# An antibody Fv against an InsJ-like helix-turn-helix domain

The starting design is an antibody Fv with no well-defined position on its target, the InsJ-like helix-turn-helix domain-containing protein of insertion element IS150, from Bacillota. All structures and effects here are a structural model's predictions, plausible but untested.

Target sequence: MIDMIQKQNILLSYYREGKSQREIEAMTGIARKTISKYIREYEQWRQEVEMSEKHSDIGELIQAIVEAPTYRWT

Starting design: VH: EVQLVESGGGLVQPGGSLRLSCAASGFTSSTLGMHWVRQAPGQGLEWVAYIDSPFGIISYADSVKGRFTISADTSKNTAYLQMNSLRAEDTAVYYCARDLVYTYGGRLYVALRYWGQGTLVTVSS VL: DIQMTQSPSSLSASVGDRVTITCRASQSIDNGLAWYQQKPGKAPKLLIYSGSRLQSGVPSRFSGSRSGTDFTLTISSLQPEDFATYYCQQGIFRRLLLTFGQGTKVEIK

A model of the two together, with the target as the first chain:
């Protein structure tokens, strides 16, 4: 829950405000590796959405993004 | 079956307000990657707004910033466009659309794969 | 801001003709370009994305290509149902801002 709020703020800074990952690190104190991870997970999920139309609900999609990095999707 | 249905269009006076709805069905994530696009009579397409409700990502065209608000209710599979301080130049058919996000060369891009039928907004005295 | 300029603004052609429509981006958009067909009174329909990828259910007579910032939609043999207005659209995801070209109206003689 707190982790999702943090991810959301990073994504907004990156996409809506156009901040670089370095700028986000400087503003938030969050490690750039963590920022890059959240951006990559979101982008990967967005690419997979049309293939994931077989998922039963949005909660399963969000949980998959939060819990597993890219290799444990099965 | 994938379906997008807009509603809430109508006639309104300048300075007035309207709220448009876009009910989505047949999607696993029905409020993800939703856009509004408008088309004034006899004119081309103009992108208006975008929402990715689960992640709280929102973007607006400059022409509507500060006047329009996009939102979503995931429990109703519905996106909304609240239009305030309406002007004659806002007269258009408003479409909602669901995006397709794809990759090329390691970067992401957007097309609009599914479209509703549109709802007409007329701003006139 | 990225501007999308289509040409021509309109054209007339006969059934069976090869039709080309071009769209130029004011700066690089890589392959982040889509093409749409819109018939009068209907919503736009996605034809092509990523410059050249054909959307499901779109006839193979439609194709797209890119040279730098210039993109081309080609209809290899125009059919009566291809009378429509065509739009290009750039969509760099990082910018969260989509831009359409002004449209090209294709009329059948």
């Amino acid at each position: 829950m707190i982790d999702m709020i943090q991810k959301q703020n990073i994504l907004l800074s990156y996409y809506r405000e156009g901040k670089s990952q370095r700028e986000i690190e400087a503003m938030t104190g969050i490690a750039r590796k963590t920022i890059s991870k959240y951006i990559r997970e979101y982008e990967q999920w967005r690419q997979e959405v049309e293939m994931s139309e077989k998922h039963s609900d949005i909660g399963e999609l969000i949980q998959a993004i939060v819990e597993a990095p890219t290799y444990r999707w099965t | 079956e994938v379906q997008l249905v807009e509603s809430g269009g109508g006639l309104v006076q300048p300075g007035g307000s309207l709220r448009l709805s876009c009910a989505a069905s047949g999607f696993t994530s029905s409020t993800l990657g939703m856009h509004w696009v408008r088309q004034a009579p006899g004119q081309g397409l103009e992108w208006v707004a975008y929402i990715d409700s689960p992640f709280g990502i929102i973007s607006y065209a400059d022409s509507v910033k500060g006047r329009f608000t996009i939102s979503a209710d995931t429990s109703k599979n519905t996106a909304y466009l609240q239009m305030n301080s309406l002007r004659a130049e806002d007269t258009a058919v408003y479409y909602c659309a669901r995006d397709l996000v794809y990759t090329y060369g390691g970067r992401l891009y957007v097309a609009l794969r599914y479209w509703g039928q549109g709802t007409l907004v007329t701003v006139s005295s | 801001d990225i501007q999308m300029t289509q040409s021509p603004s309109s054209l007339s052609a006969s059934v069976g003709d090869r039709v080309t429509i071009t769209c130029r981006a004011s700066q690089s958009i890589d392959n982040g370009l889509a093409w749409y067909q819109q018939k009068p009174g209907k919503a736009p329909k996605l034809l092509i994305y990523s410059g050249s990828r054909l959307q499901s259910g779109v006839p193979s007579r439609f194709s797209g290509s890119r040279s730098g910032t210039d993109f081309t939609l080609t209809i290899s043999s125009l059919q009566p149902e291809d009378f429509a207005t065509y739009y290009c659209q750039q969509g760099i995801f990082r910018r969260l801002l989509l831009t359409f070209g002004q449209g090209t109206k294709v009329e059948i003689k």

Binder residues are marked heavy or light, and numbering runs sequentially along each chain. Each design is made from, and compared with, the best so far, called the parent sequence.

## Heavy CDR-H1 and CDR-H2

Design 1 makes the swap heavy F55W in CDR-H2, where the phenylalanine has no reliable contacts. When it is introduced into the parent sequence, predicted binding is essentially unchanged. The larger ring leaves the pose unresolved and is not kept.

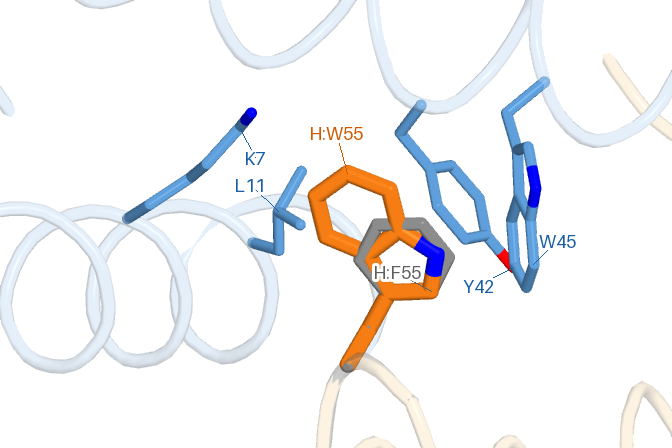
Heavy F55W near target K7, L11, Y42 and W45, with the old binder laid onto the new pose (old side chain gray, new orange, target residues blue). Here and below, any dashes link polar atoms that lie close in one sampled model; only those that persist from model to model count as bonds in the text.

Design 2 tries heavy L32I in CDR-H1, where the leucine's partners are equally uncertain. In modelled binding, it matches the parent sequence. Moving the side chain's branch point does not settle the Fv, and leucine stays.

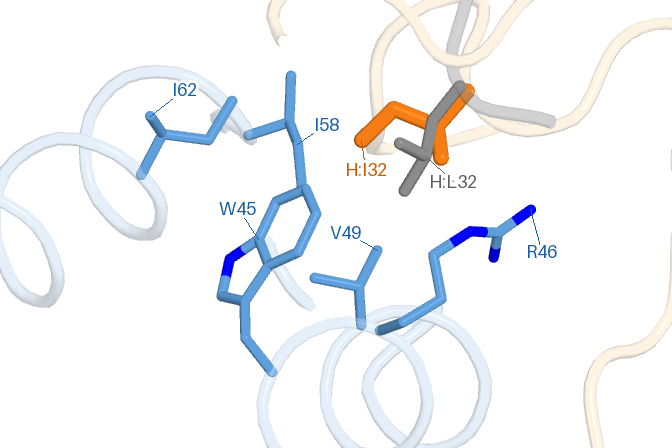
Heavy L32I with target W45, R46, V49, I58 and I62.

Design 3 pairs heavy L32T with heavy L108A in CDR-H3, neither leucine having a defined partner. The pair is predicted to leave the interaction alone. With the pose still uncertain, there are no contacts to interpret, and both swaps are dropped.

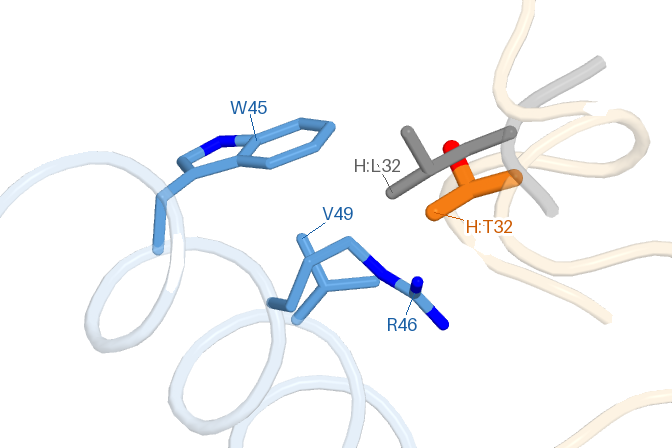
Heavy L32T with target W45, R46 and V49.

Design 4 introduces heavy G33F in CDR-H1, at a glycine with no assignable contacts. From what the model says, this likely enhances binding. The Fv now takes a definite position, with heavy F33 lying against target W45, R46 and V49. These residues share one side of a helix, and the ring probably anchors the Fv by covering nonpolar surface that glycine cannot. This becomes the parent sequence.

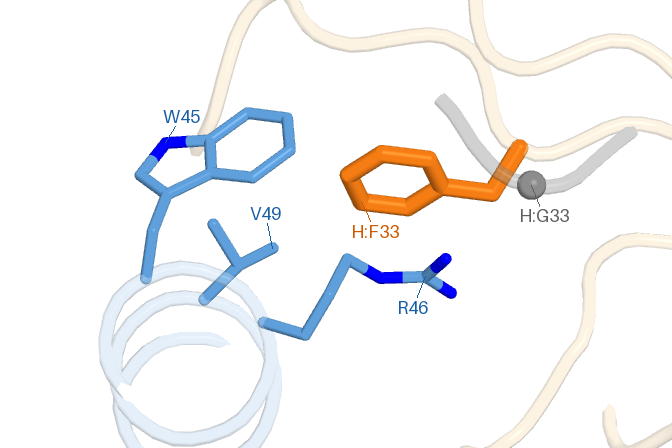
Heavy G33F with target W45, R46 and V49, the old binder laid onto the new pose.

## Around target Y42, R46 and E50

Design 5 combines heavy G56A and R113H. The CDR-H2 glycine grazes target Q8 and L12, and the CDR-H3 arginine forms a salt bridge with target E50. The variant is computed to be affinity-neutral. Heavy A56 still only brushes the same residues, heavy H113 has no lasting contact, and heavy L108 leaves target Y15. The salt bridge seems dispensable here. Neither swap is kept.

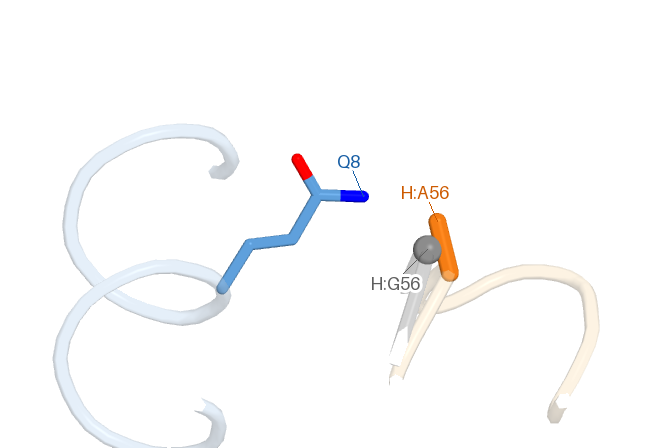
Heavy G56A beside target Q8.

Design 6 carries heavy Y50H in CDR-H2 and heavy V101F in CDR-H3. The tyrosine hydrogen-bonds to target R46, and the valine rests against it. With both swaps introduced, predicted binding stays about the same. Heavy H50 loses steady contact, while heavy F101 stays on target R46 and makes a backbone hydrogen bond to target E50. Elsewhere, heavy D52 gains a salt bridge to target R46, heavy T28 loses its bond to target S52, and light L96 replaces light R94 against target Y15. Gains and losses may cancel, and the parent sequence stands.

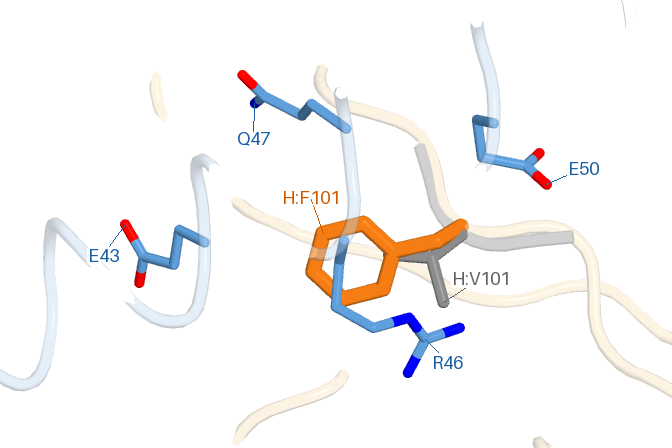
Heavy V101F with target E43, R46, Q47 and E50.

Design 7 joins heavy D99S in CDR-H3 to light Y49S in the framework. The aspartate forms a salt bridge with target R46, while the tyrosine has no consistent target contact. In predicted binding, this set underperforms the parent sequence. The pose becomes uncertain again. Losing the charge pair is a likely cause, though the tyrosine might also support the loops indirectly. Both swaps are discarded.

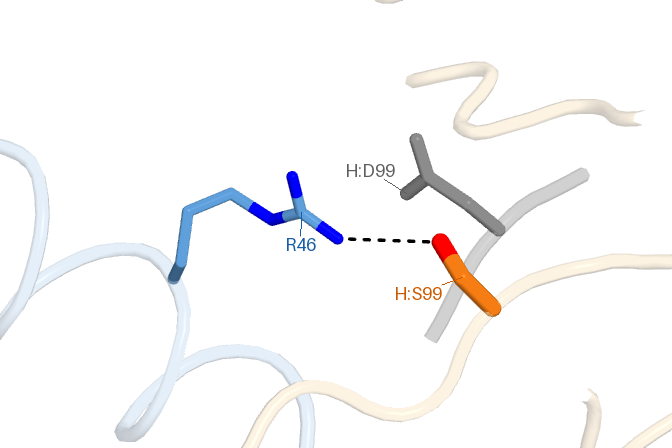
Heavy D99S with target R46.

Design 8 makes heavy D52E and I57L in CDR-H2. The aspartate touches and hydrogen-bonds to target Y42, and the isoleucine sits against target L12 and Y42. Together, the swaps are expected to strengthen the interaction. Both new residues preserve those contacts, while heavy E52 adds a salt bridge to target R46 and heavy L57 also reaches target L11. Glutamate's extra length and leucine's different branching may each fit better, but their contributions cannot be separated. Both enter the parent sequence.

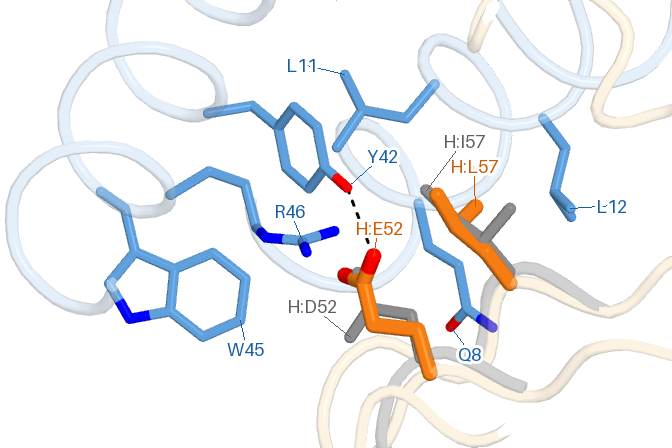
Heavy I57L and D52E with target Q8, L11, L12, Y42, W45 and R46.

Design 9 tests heavy D99W. The aspartate pairs with target R46 but also lies near the like charge of target E50. According to the model, the swap likely diminishes binding by a large margin. No dependable pose remains. Any relief from repulsion is probably outweighed by the lost salt bridge, the added bulk, or both. Aspartate stays.

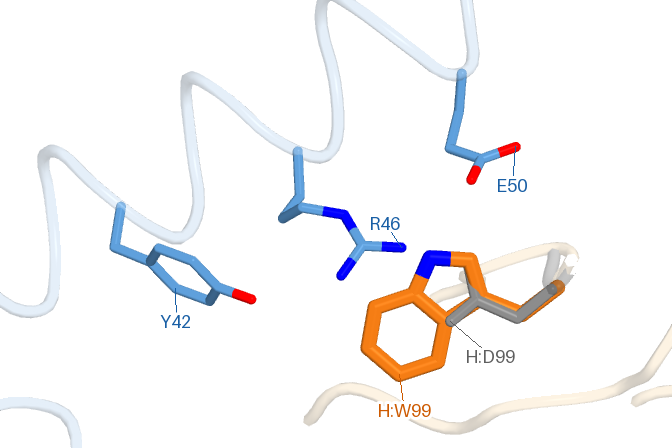
Heavy D99W laid onto the earlier design's pose, with target Y42, R46 and E50.

## The surface around target W45 and the CDR-H1 edge

Design 10 returns to heavy F55W. The phenylalanine now contacts target M4, Y42 and W45, with a backbone hydrogen bond to target Q8. In this complex, the swap is predicted to enhance affinity. Tryptophan retains all of that and spreads onto target K7, Q8 and L11. Farther away, heavy R113 gains a salt bridge and heavy Y114 a hydrogen bond to target D57, while light R95 bonds to the backbone of target E17. The broader ring appears to span two target helices more fully. The same swap was neutral in design 1, so it probably helps only once the loop is in position. It is carried forward.

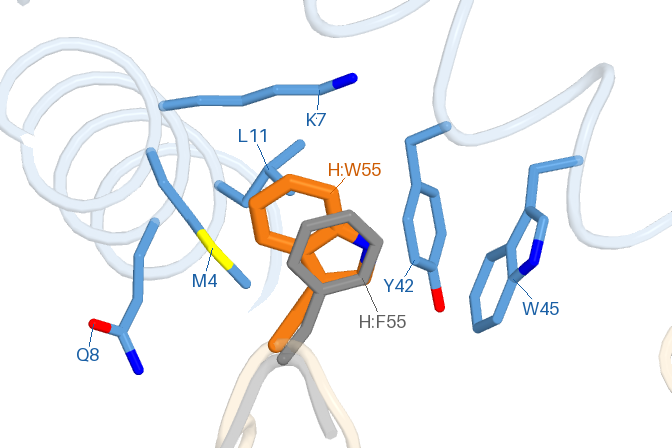
Heavy F55W with target M4, K7, Q8, L11, Y42 and W45.

Design 11 makes heavy T28L in CDR-H1, where the threonine hydrogen-bonds to target S52. When leucine goes in, modelled binding hardly moves. It rests on target S56 instead, and light R95 loses its bond to target E17. Trading polar contacts for packing seems an even exchange, and threonine remains.

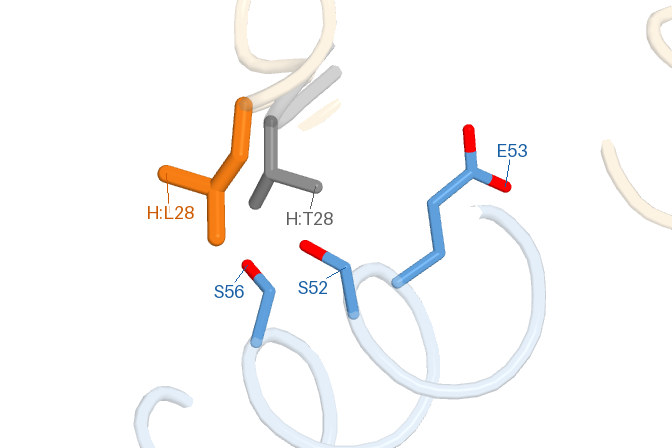
Heavy T28L with target S52, E53 and S56.

Design 12 introduces heavy P54A in CDR-H2, where the proline leans on target W45. In computed binding, it outperforms the parent sequence. Alanine touches the same tryptophan, and the differences lie elsewhere. Heavy T28 and S29 gain hydrogen bonds to target E53. Heavy Y50 leaves target R16, and heavy E52 gives up its packing against target Y42 and its salt bridge to target R46. Removing proline's backbone constraint may let the Fv resettle with CDR-H1 better engaged. This becomes the parent sequence.

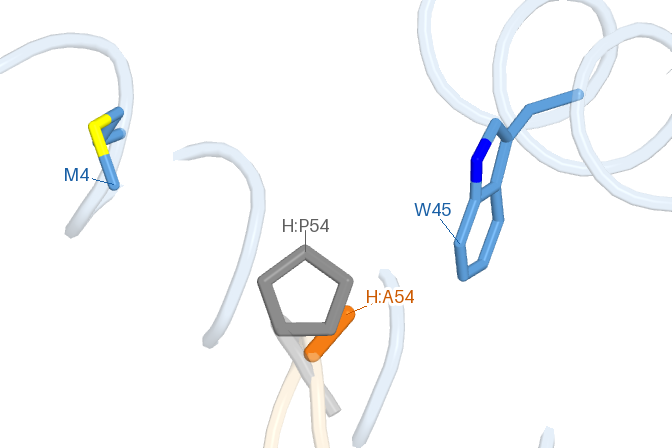
Heavy P54A with target M4 and W45.

Design 13 follows with heavy A54L, replacing the alanine that touches target W45. The swap is predicted to leave the interaction much as it is. Leucine meets only that same residue, and heavy T28 picks up a hydrogen bond to target S52. Extra aliphatic bulk apparently adds little, so alanine stays.

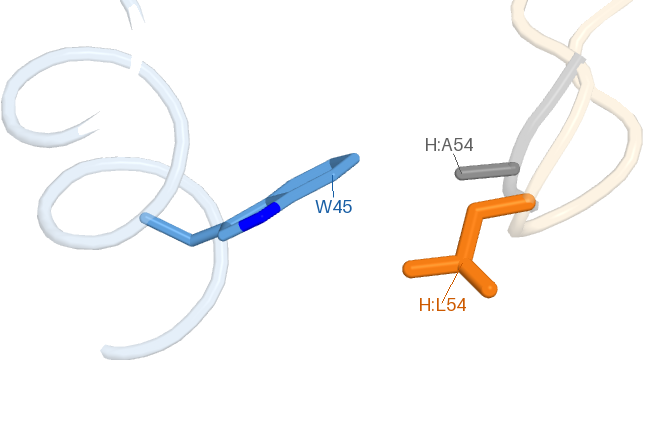
Heavy A54L beside target W45.

## CDR-H3, CDR-L3 and CDR-H2

Design 14 tries heavy V101T. The valine lies against target R46 and makes a backbone hydrogen bond to target E50. The model suggests little or no effect on binding. Threonine keeps both contacts and adds a hydrogen bond to target E50. Light R94 gains contact with target G18, and heavy T103 leaves target Q47. The new bond may only repay the cost of taking the hydroxyl out of water. The swap is not kept.

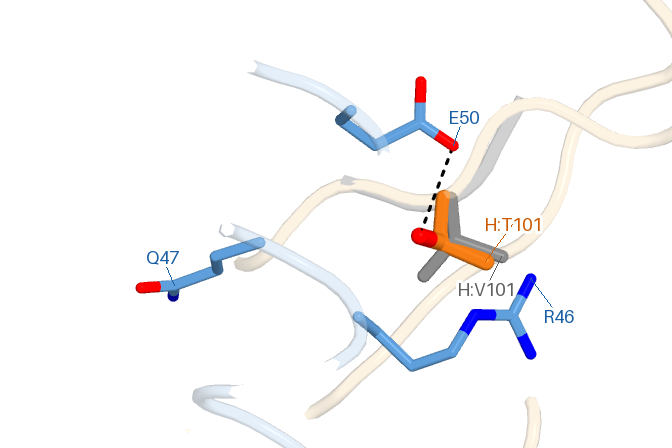
Heavy V101T with target R46, Q47 and E50.

Design 15 combines heavy A54Y with light R95G in CDR-L3. The alanine touches target W45, and the arginine shares a backbone-to-backbone hydrogen bond with target Y15. The variant is modelled as affinity-enhancing. Both contacts persist, while light R94 settles against target G18 and loses its bond to the backbone of target Y14. These small shifts do not clearly explain the gain. Tyrosine may cover the tryptophan better, or glycine may relax CDR-L3, but neither swap is tested alone. Both join the parent sequence.

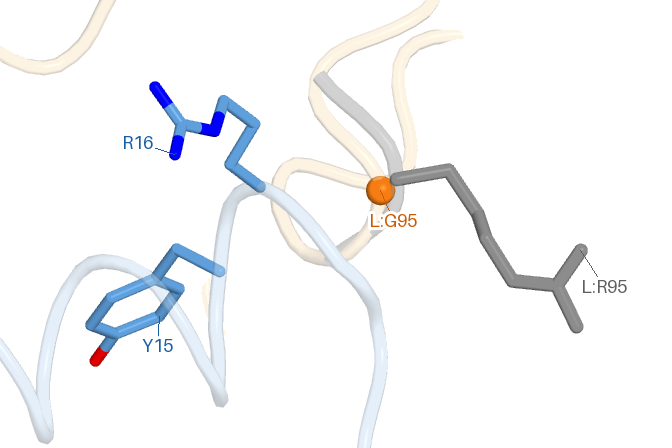
Light R95G with target Y15 and R16.

Design 16 pairs heavy E52D with heavy L100V in CDR-H3. The glutamate hydrogen-bonds to target Y42 and touches target W45, while the leucine only skims target E50. When both swaps are introduced, predicted binding weakens. Heavy D52 keeps the same partners, and heavy V100 rests against target E50. Contacts form with target M4, R16 and the Y15 backbone, but heavy T28 loses a bond to target E53, heavy L57 leaves target Y15, and heavy T103 leaves target Q47. The shorter side chains may shift the loops unfavorably, though neither can be singled out. Both are dropped.

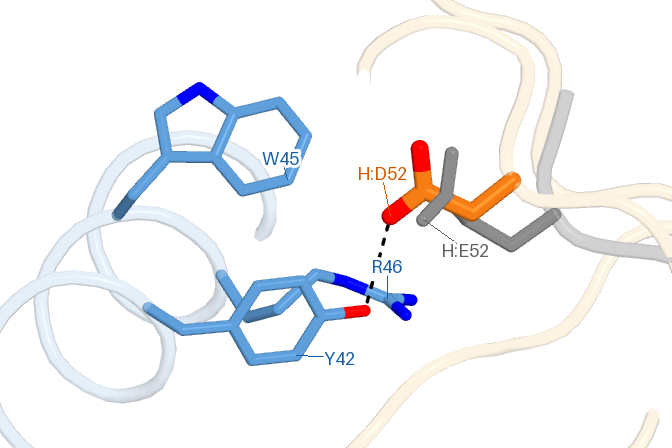
Heavy E52D with target Y42, W45 and R46.

## The whole interface

Design 15 is the best overall, with a confidently modelled interface and far better predicted binding than the start. It carries heavy G33F, D52E, P54Y, F55W and I57L, plus light R95G.

Final design: VH: EVQLVESGGGLVQPGGSLRLSCAASGFTSSTLFMHWVRQAPGQGLEWVAYIESYWGLISYADSVKGRFTISADTSKNTAYLQMNSLRAEDTAVYYCARDLVYTYGGRLYVALRYWGQGTLVTVSS VL: DIQMTQSPSSLSASVGDRVTITCRASQSIDNGLAWYQQKPGKAPKLLIYSGSRLQSGVPSRFSGSRSGTDFTLTISSLQPEDFATYYCQQGIFRGLLLTFGQGTKVEIK

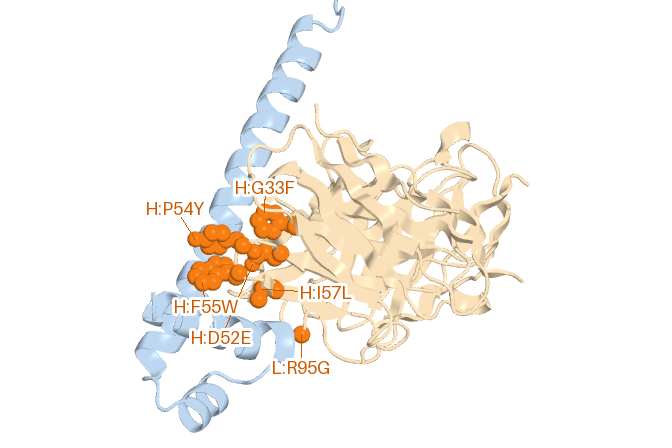
The final complex, with the target pale blue, the binder pale orange and side chains that differ from the start as orange spheres.

The predictions favor a nonpolar center. An aromatic ring at heavy 33 covers target W45, R46 and V49, tryptophan at heavy 55 reaches from the target's N-terminal helix to its Y42 and W45, and an aliphatic residue at heavy 57 meets target L11, L12 and Y15. Heavy 54 accepts alanine, leucine or, alongside light G95, tyrosine. Heavy L108 and light F93, R94 and L96 gather around target Y15.

Among polar contacts, the predictions favor aspartate at heavy 99 facing target R46, and hydrogen bonds from heavy 28 and 29 to target E53. Glutamate at heavy 52 looks preferable to aspartate, though only paired swaps support this. Heavy 28, 50, 56, 101 and 113 tolerate the replacements tried, without predicted gain. The choices to avoid are glycine at heavy 33, proline at heavy 54 and, above all, giving up the aspartate at heavy 99 for a bulky ring.